The starting design is a 125-residue nanobody modelled against the dTTP/UTP pyrophosphatase of Caldisericota, with its CDR3 loop lying along a strand of the target and its side chains reaching the helices on either side. All structures and effects described here are computed predictions, plausible but untested by experiment.

Target sequence: MKLILASTSPRRIEMLNKWNFDFDYLHPLFKEISHDGNPVQTAVLNAYGKAKSLQKDYYKSIIIGLDTIVEIDGEIIGKPENKKHHKIILKKLSGKTHRVASGIAILYKEAFLIDYVVTYVAFREILNVEIEDYISSNEGLDKAGGYAAQGIGSSFIKSIDGPLDNVLGTPVFAIREGLYKINRVQKNMRGAI

Starting nanobody: QVQLQESGGGLVQAGGSLRLSCTTSGFTSDIFVYSWFRQAPGEEREFVGAILGNGGYTYYADSVKGRFTISRDNAKNTFYLQMNSLKTEDTAVYYCAALRLPPRIITAAEESDYWGQGTQVTVSS

Folding the sequences together gives this model.
């Protein structure tokens, strides 16, 4: 019925608006768990924790939790801390394939759905001068992986294998499919007996 | 392939306690959810509770919340259902179950990938 996004991320809000979702958004009351060990499972757990943190006050609403990571060669790549770190990140991604993984949790009353989405992004070789120019642009500072796929950073991308929306900031198609599934199960449970 | 085996069932008086164990074996590294279901005679399997394997978060059916606790011992490849303040309506065959990630409704029995054989719990007045 009522849809709540457990996030204040402007990009997530923008993407859901572009898909004509009718939703509210609230800041989750959840401290994220570190993505060491099994980072995809941890992203799903963080997504769950974010959504669950709002459920006590919003039990009759559908609540969406999300968590997104960037990983290369077994290493989780966070946001740039400074320009030196930003250069290190882009050098790590240069000429290699990394993955973008999003954990999804959808909660509605007693129903509890989890999902994840993975997209592989291949970077071309990036020249040192291109890295310096990108850092000077101040793009990507607020993003895991240190780049924006739609902005200047799009020129680094050689190919994408998997859902594009996941790379752009939010796995909106998977969210829509999860909403259909959770609504269908609730109907069937009430009518199946 | 994952194999699950319950143990610890039996007869217990109302108000008493019982601890069930579920020993896991096989390739468990990508199991995300370990759960307990129960089935009384003539009933469908009912969700009891779950533990999310990565962070120790638990989720319980309203009927058992505050009385039952799920925990895990990774060293023994075992997870537990501690049942306190047992009632006669808790009488059922208890099943442990496991779920890998793709999109799943955690509380729906038909979504679980692997099942144990079940262990009987009988609560007498």
């Amino acid at each position: 019925m009522k849809l709540i996004l457990a996030s204040t991320s402007p990009r997530r809000i923008e993407m859901l608006n572009k898909w004509n979702f009718d939703f509210d958004y609230l800041h989750p009351l959840f401290k994220e768990i570190s993505h060491d060990g099994n980072p995809v499972q941890t992203a799903v757990l963080n997504a769950y924790g974010k959504a669950k943190s709002l459920q006590k006050d919003y039990y009759k609403s559908i609540i969406i939790g999300l968590d997104t990571i960037v990983e290369i060669d077994g290493e989780i790549i966070g946001k740039p801390e400074n320009k030196k770190h930003h250069k290190i990140i882009l050098k790590k991604l240069s000429g290699k394939t990394h993955r973008v993984a999003s954990g999804i949790a959808i909660l509605y009353k007693e129903a509890f759905l989890i999902d994840y989405v993975v997209t592989y992004v291949a970077f071309r070789e990036i020249l040192n001068v291109e890295i310096e120019d990108y850092i000077s642009s101040n793009e990507g500072l607020d993003k895991a992986g240190g780049y924006a796929a739609q902005g200047i950073g799009s020129s680094f991308i050689k190919s994408i294998d998997g859902p594009l929306d996941n790379v752009l900031g939010t796995p909106v198609f998977a969210i829509r499919e999860g909403l259909y599934k959770i609504n269908r199960v609730q109907k069937n449970m009430r009518g199946a007996i | 392939q994952v194999q699950l085996q319950e143990s610890g069932g039996g007869l217990v008086q109302a108000g008493g306690s019982l601890r069930l164990s579920c020993t896991t074996s096989g390739f468990t590294s990508d199991i995300f959810v370990y759960s307990w279901f129960r089935q009384a005679p003539g009933e469908e399997r009912e969700f009891v509770g779950a533990i999310l394997g990565n962070g120790g978060y638990t989720y319980y059916a309203d009927s058992v919340k505050g009385r039952f606790t799920i925990s895990r011992d990774n060293a023994k490849n075992t997870f537990y259902l501690q049942m306190n303040s047992l009632k006669t309506e808790d009488t059922a065959v208890y099943y442990c179950a496991a779920l890998r990630l793709p999109p799943r409704i955690i509380t729906a029995a038909e979504e679980s990938d692997y099942w144990g054989q079940g262990t009987q719990v009988t609560v007498s007045s």

Residues are numbered sequentially along each chain, not by an antibody scheme. In CDR3, R104 and I106 form backbone hydrogen bonds with target I114 and F112, respectively. Between them, I105 rests against target L113, K181, I182 and V185, while binder E111 makes a salt bridge to K181. CDR2 lays L52, Y57 and Y59 on a largely hydrophobic surface around target Y48 and F112, and F32 of CDR1 meets target Q41, V44, L45 and I114.

The first variant, R104→Y, has lower predicted affinity than the starting design and is set aside. Arginine pairs with target I114 through its backbone, whereas the tyrosine variant cannot be placed reliably. Tyrosine has the same backbone groups, so that bond alone does not explain the loss.

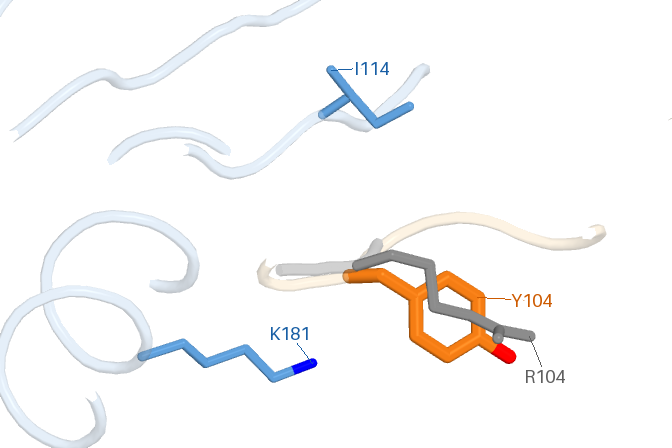
R104→Y beside target I114 and K181, with the old side chain gray, the new one orange and target residues blue. In every panel, a dashed line is a polar contact in that particular model; only those that persist from model to model count as bonds in the text.

I105→L leaves predicted affinity about the same, and isoleucine stays. Leucine keeps the contacts with target L113 and V185 but gives up K181 and I182, while binder T58 and Y59 pick up target Y48. The site appears to accept either of these equally sized aliphatic side chains.

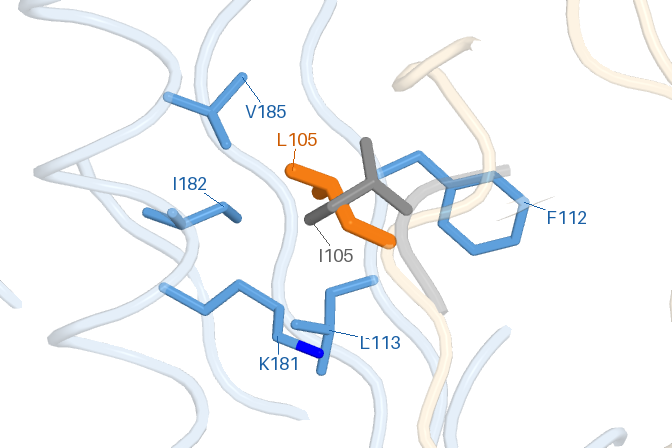
I105→L among target F112, L113, K181, I182 and V185.

For Y59→K in CDR2, the predicted effect is negative. Tyrosine lies against target F112 and hydrogen-bonds to the backbone of target E110. With lysine the model finds no dependable arrangement, possibly because a flexible, charged chain is a poor substitute for a ring against phenylalanine.

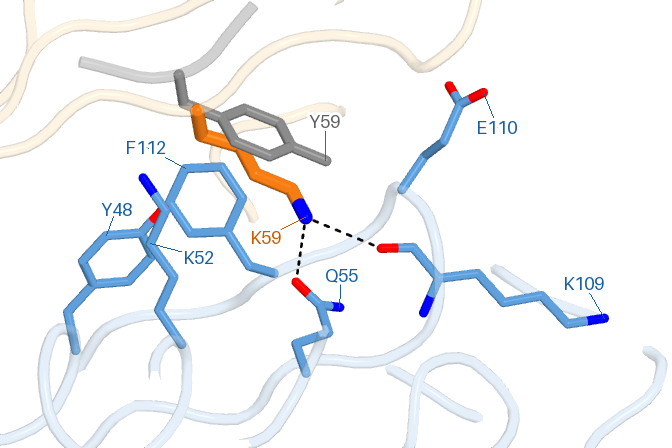
Y59→K with target Y48, K52, E110 and F112.

L99→I in CDR3 is superior by the score and becomes the running best. Neither side chain makes lasting contact with the target. Elsewhere, binder T107 gains a hydrogen bond to the backbone of target E110, while binder F32 and L101 lose some helix contacts. The benefit is probably indirect, perhaps through the way a β-branched residue shapes the loop.

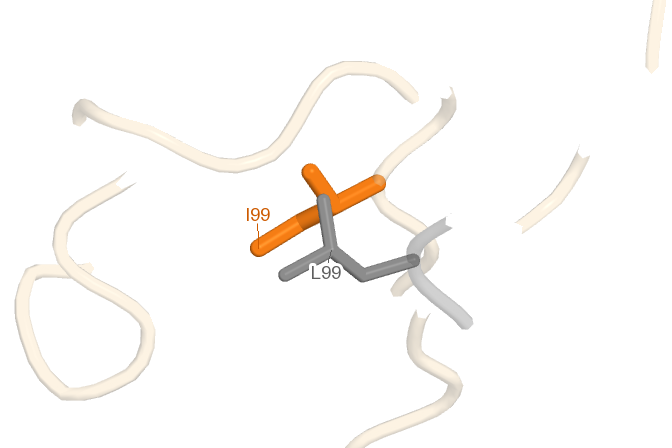
L99→I, with no target residue near enough to be drawn.

The combination V33→A + G53→M + E111→D brings a predicted loss and is dropped. Binder V33 and G53 only graze target I114 and Q41, and their replacements find no steady partner. Aspartate preserves the salt bridge to target K181. Some contacts appear elsewhere, but binder T107 loses its new hydrogen bond. No single substitution can be blamed.

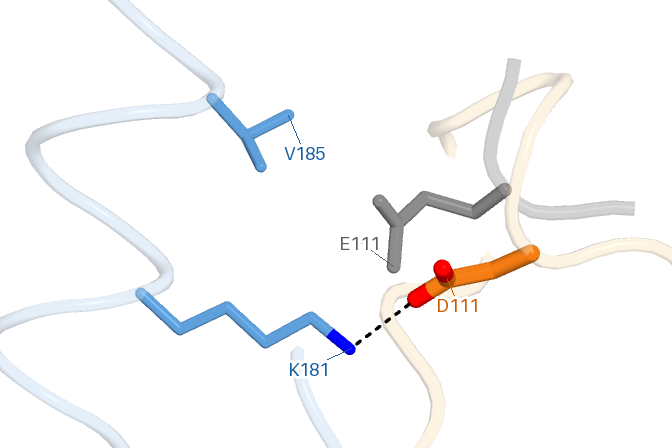
E111→D next to target K181 and V185.

With A108→Y, the nanobody is expected to be a stronger binder, and the substitution is carried forward. Alanine at this CDR3 position has no consistent contact. Tyrosine reaches target A111, V185 and M189 and hydrogen-bonds to target Q186. The gain plausibly comes from covering nonpolar surface beyond the reach of a methyl group, with no existing contact sacrificed.

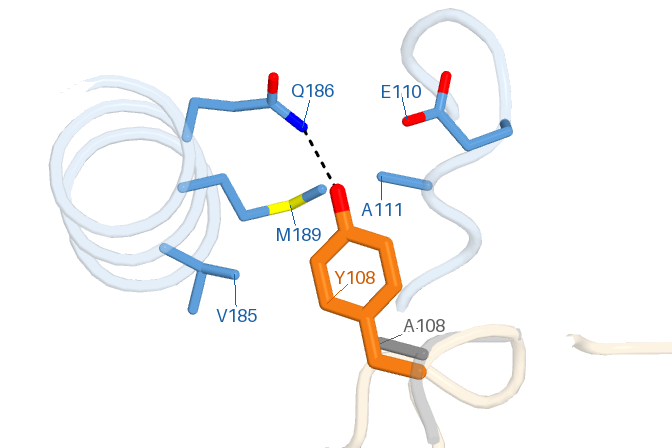
A108→Y with target A111, V185, Q186 and M189.

Predicted affinity is higher for N54→Q + P103→N + I105→V, and all three join the running best. In CDR2, position 54 remains at the fringe, near target Q41. Where proline simply leaned on target D115, N103 makes backbone hydrogen bonds with target I114, D115 and K181. Valine keeps isoleucine's contacts except target I182. CDR1 also shifts, with I31 settling on target V40 and Y116 as binder F32 disengages. Replacing proline frees a backbone NH and may improve pairing with the strand, although this variant cannot apportion the credit.

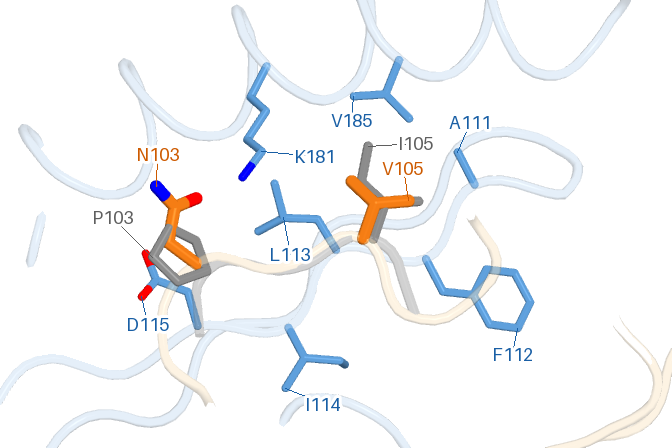
I105→V and P103→N with target L113, I114, D115, K181 and V185.

N103→I produces a large predicted loss, so asparagine stays. Isoleucine keeps the bonds to target D115 and K181 but loses the backbone pairing with target I114, and binder V105 slips off target V185. The new side chain presses against target D115 and E177, where a branched hydrocarbon probably shields the carboxylates from water while offering nothing in return.

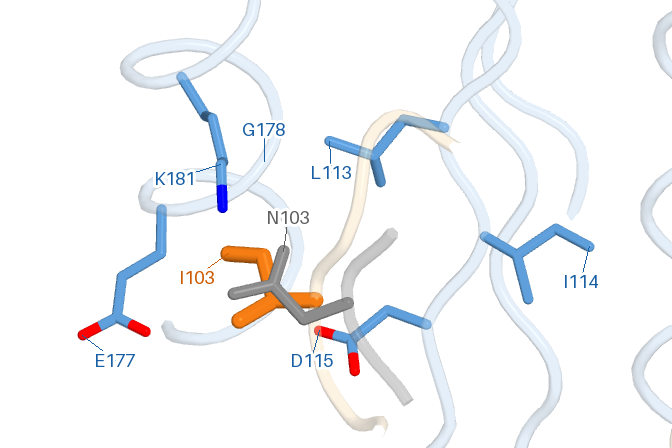
N103→I near target I114, D115, E177 and K181.

Y57→S + N103→P + Y108→A is inferior to the running best by the score. Binder Y57 spans target F30, I33, L45 and Y48, of which serine reaches only L45. Proline forfeits the hydrogen bonds at binder position 103, and A108 touches target M189 but not V185. Each substitution removes contacts, so any or all may contribute.

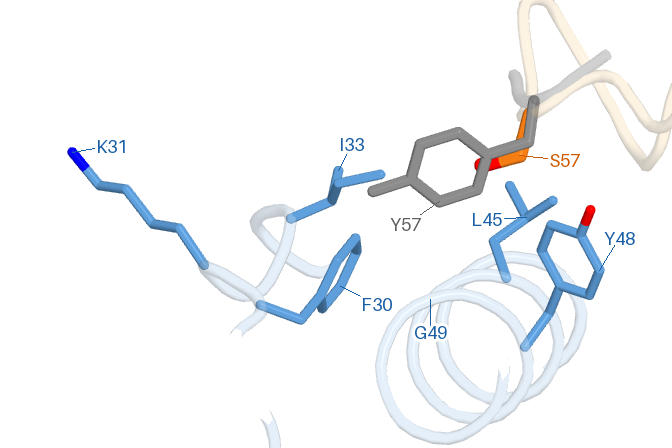
Y57→S facing target F30, I33, L45 and Y48.

The T107→S variant is expected to be a weaker binder and is not kept. Serine still hydrogen-bonds to the backbone of target E110, but loses both threonine's bond to target F112 and its packing there. The two residues differ by one methyl group, which likely supplies nonpolar contact and helps orient the hydroxyl.

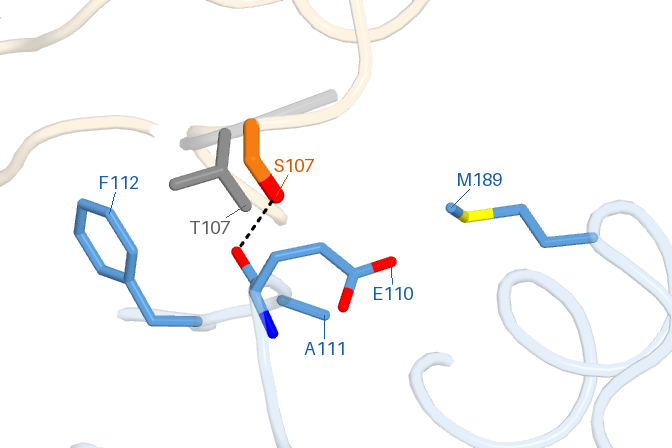
T107→S beside target E110, A111, F112 and M189.

With V105→Y, predicted affinity is much lower. Valine sits between A111 and L113 on the target's strand and K181 and V185 on its helix. Tyrosine adds target I182 and a hydrogen bond to Q186, but leaves L113, and binder I31 and T107 lose contacts even as F32 regains some. The ring seems too large to fit without displacing other parts of the nanobody.

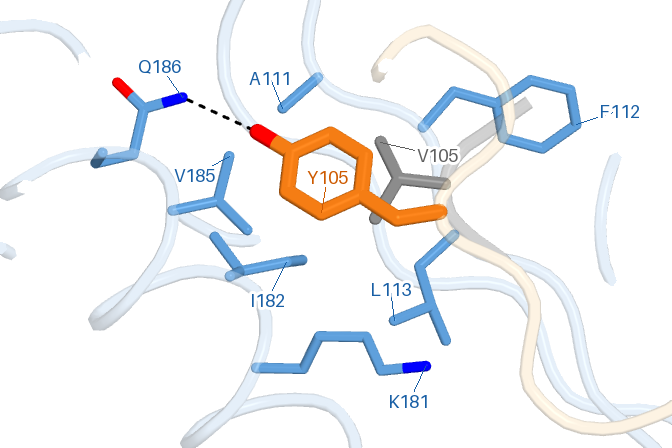
V105→Y among target A111, L113, K181, I182, V185 and Q186.

V105→K has a strongly negative predicted effect. The model yields no trustworthy placement from which to read new contacts. A reasonable inference is that lysine would bury a positive charge in valine's mostly nonpolar niche, close to the like charge of target K181.

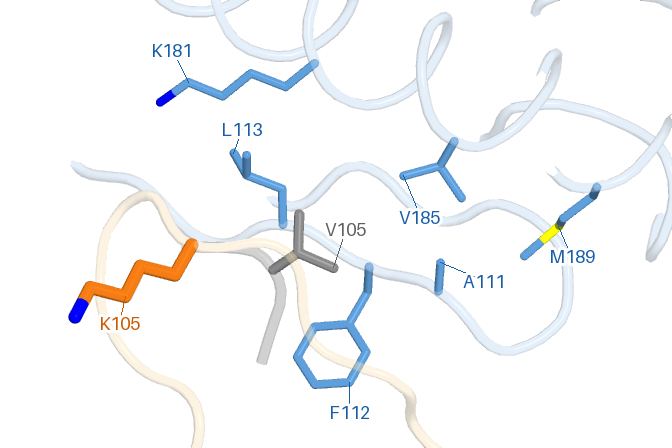
V105→K with target A111, L113, K181 and V185.

N103→E is far inferior by the score. Glutamate retains the backbone hydrogen bonds with target I114, D115 and K181, but brings its carboxylate close to that of D115. Binder V105 also loses target A111, and binder T107 its bond to target F112. Charge repulsion is a likely cause, suggesting that backbone pairing here needs a compatible side chain as well.

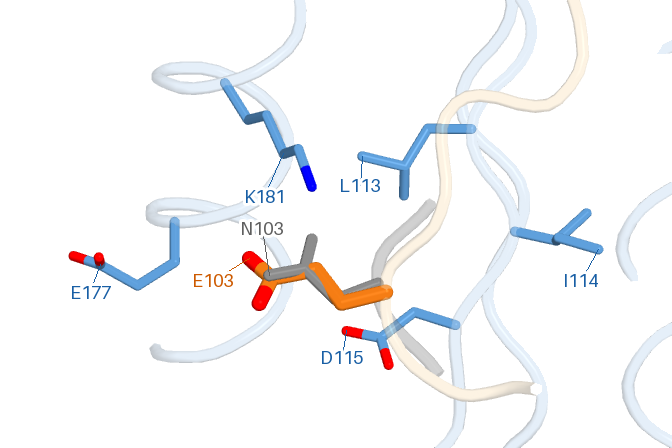
N103→E near target I114, D115, E177 and K181.

V105→W is expected to give a much weaker binder, and valine remains. Tryptophan keeps all of valine's partners, adds the target's I106, F112 and I182, and hydrogen-bonds to the backbone of target G178. Meanwhile binder I31, T107 and Y108 lose their contacts with target V40, E110 and M189, respectively. As with tyrosine, bulk appears to buy local contact at the expense of the wider fit.

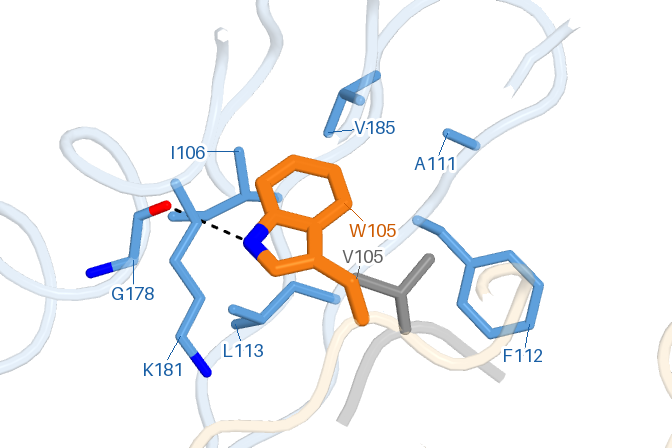
V105→W among target I106, A111, F112, L113, G178, K181 and V185.

For I31→R + Y57→L + R104→Y, which alters all three CDRs, the predicted loss is large and the running best stands. The variant has no reliable modelled position. It replaces the hydrophobic side chain on target V40 and Y116, removes the ring lying across target F30, I33, L45 and Y48, and repeats a substitution that was unfavorable alone in the starting design. Their separate shares are unknown.

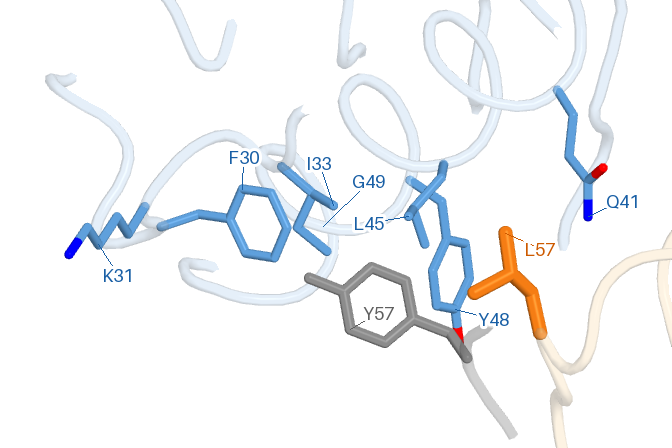
Y57→L facing target F30, I33, L45 and Y48.

I31→V lowers predicted affinity, so isoleucine is retained. In CDR1 it reaches target V40, Q41 and Y116, whereas valine, one carbon smaller, merely brushes Q41. Binder F32 returns to the target helix, but binder T107 loses its bond to target F112. Isoleucine's extra reach seems to matter at this edge of the interface.

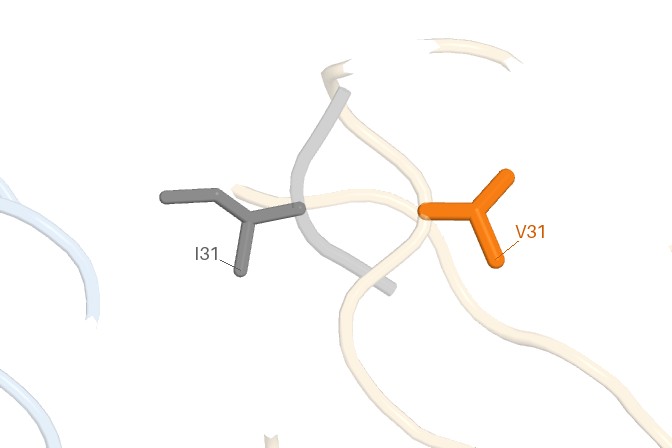
I31→V, with the old binder laid onto the new pose and no target residue near enough to be drawn.

The best design overall carries N54→Q + L99→I + P103→N + I105→V + A108→Y. Its predicted affinity is much higher than that of the starting design, and its interface is modelled with confidence.

Final nanobody: QVQLQESGGGLVQAGGSLRLSCTTSGFTSDIFVYSWFRQAPGEEREFVGAILGQGGYTYYADSVKGRFTISRDNAKNTFYLQMNSLKTEDTAVYYCAAIRLPNRVITYAEESDYWGQGTQVTVSS

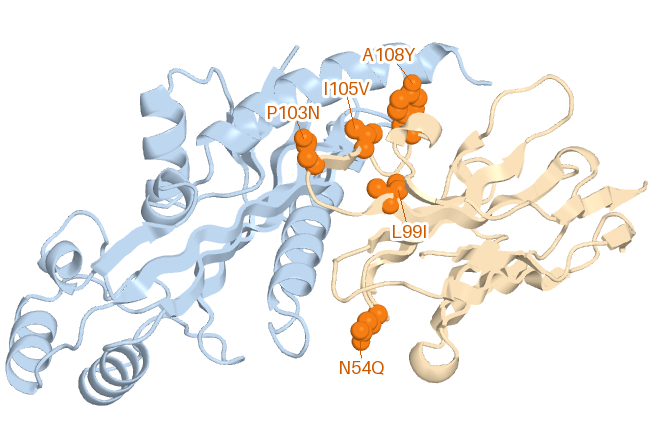
The final complex, with the target pale blue, the binder pale orange and side chains that differ from the start as orange spheres.

The predictions favor a binder whose CDR3 hydrogen-bonds along the target from E110 to D115, using binder positions 103, 104, 106 and 107. Neutral, polar asparagine suits position 103, where isoleucine or glutamate beside target D115 is costly. Position 104 does better with arginine than tyrosine, and 105 calls for a compact aliphatic side chain, avoiding aromatic rings and lysine. Threonine is preferred at 107, and tyrosine at 108 to cover target V185 and M189. Binder I99 seems to help indirectly, while binder E111 supplies a salt bridge to target K181.

Around this core, the predictions favor broad nonpolar coverage: binder I31 on target V40 and Y116, binder Y57 on the patch around target L45 and Y48, and binder Y59 on target F112. Variants that shrink these side chains or give them a charge fare worse, although Y57 is changed only in combination. Added bulk is favored where it reaches uncovered surface, and disfavored in the confined space between the target's strand and helix.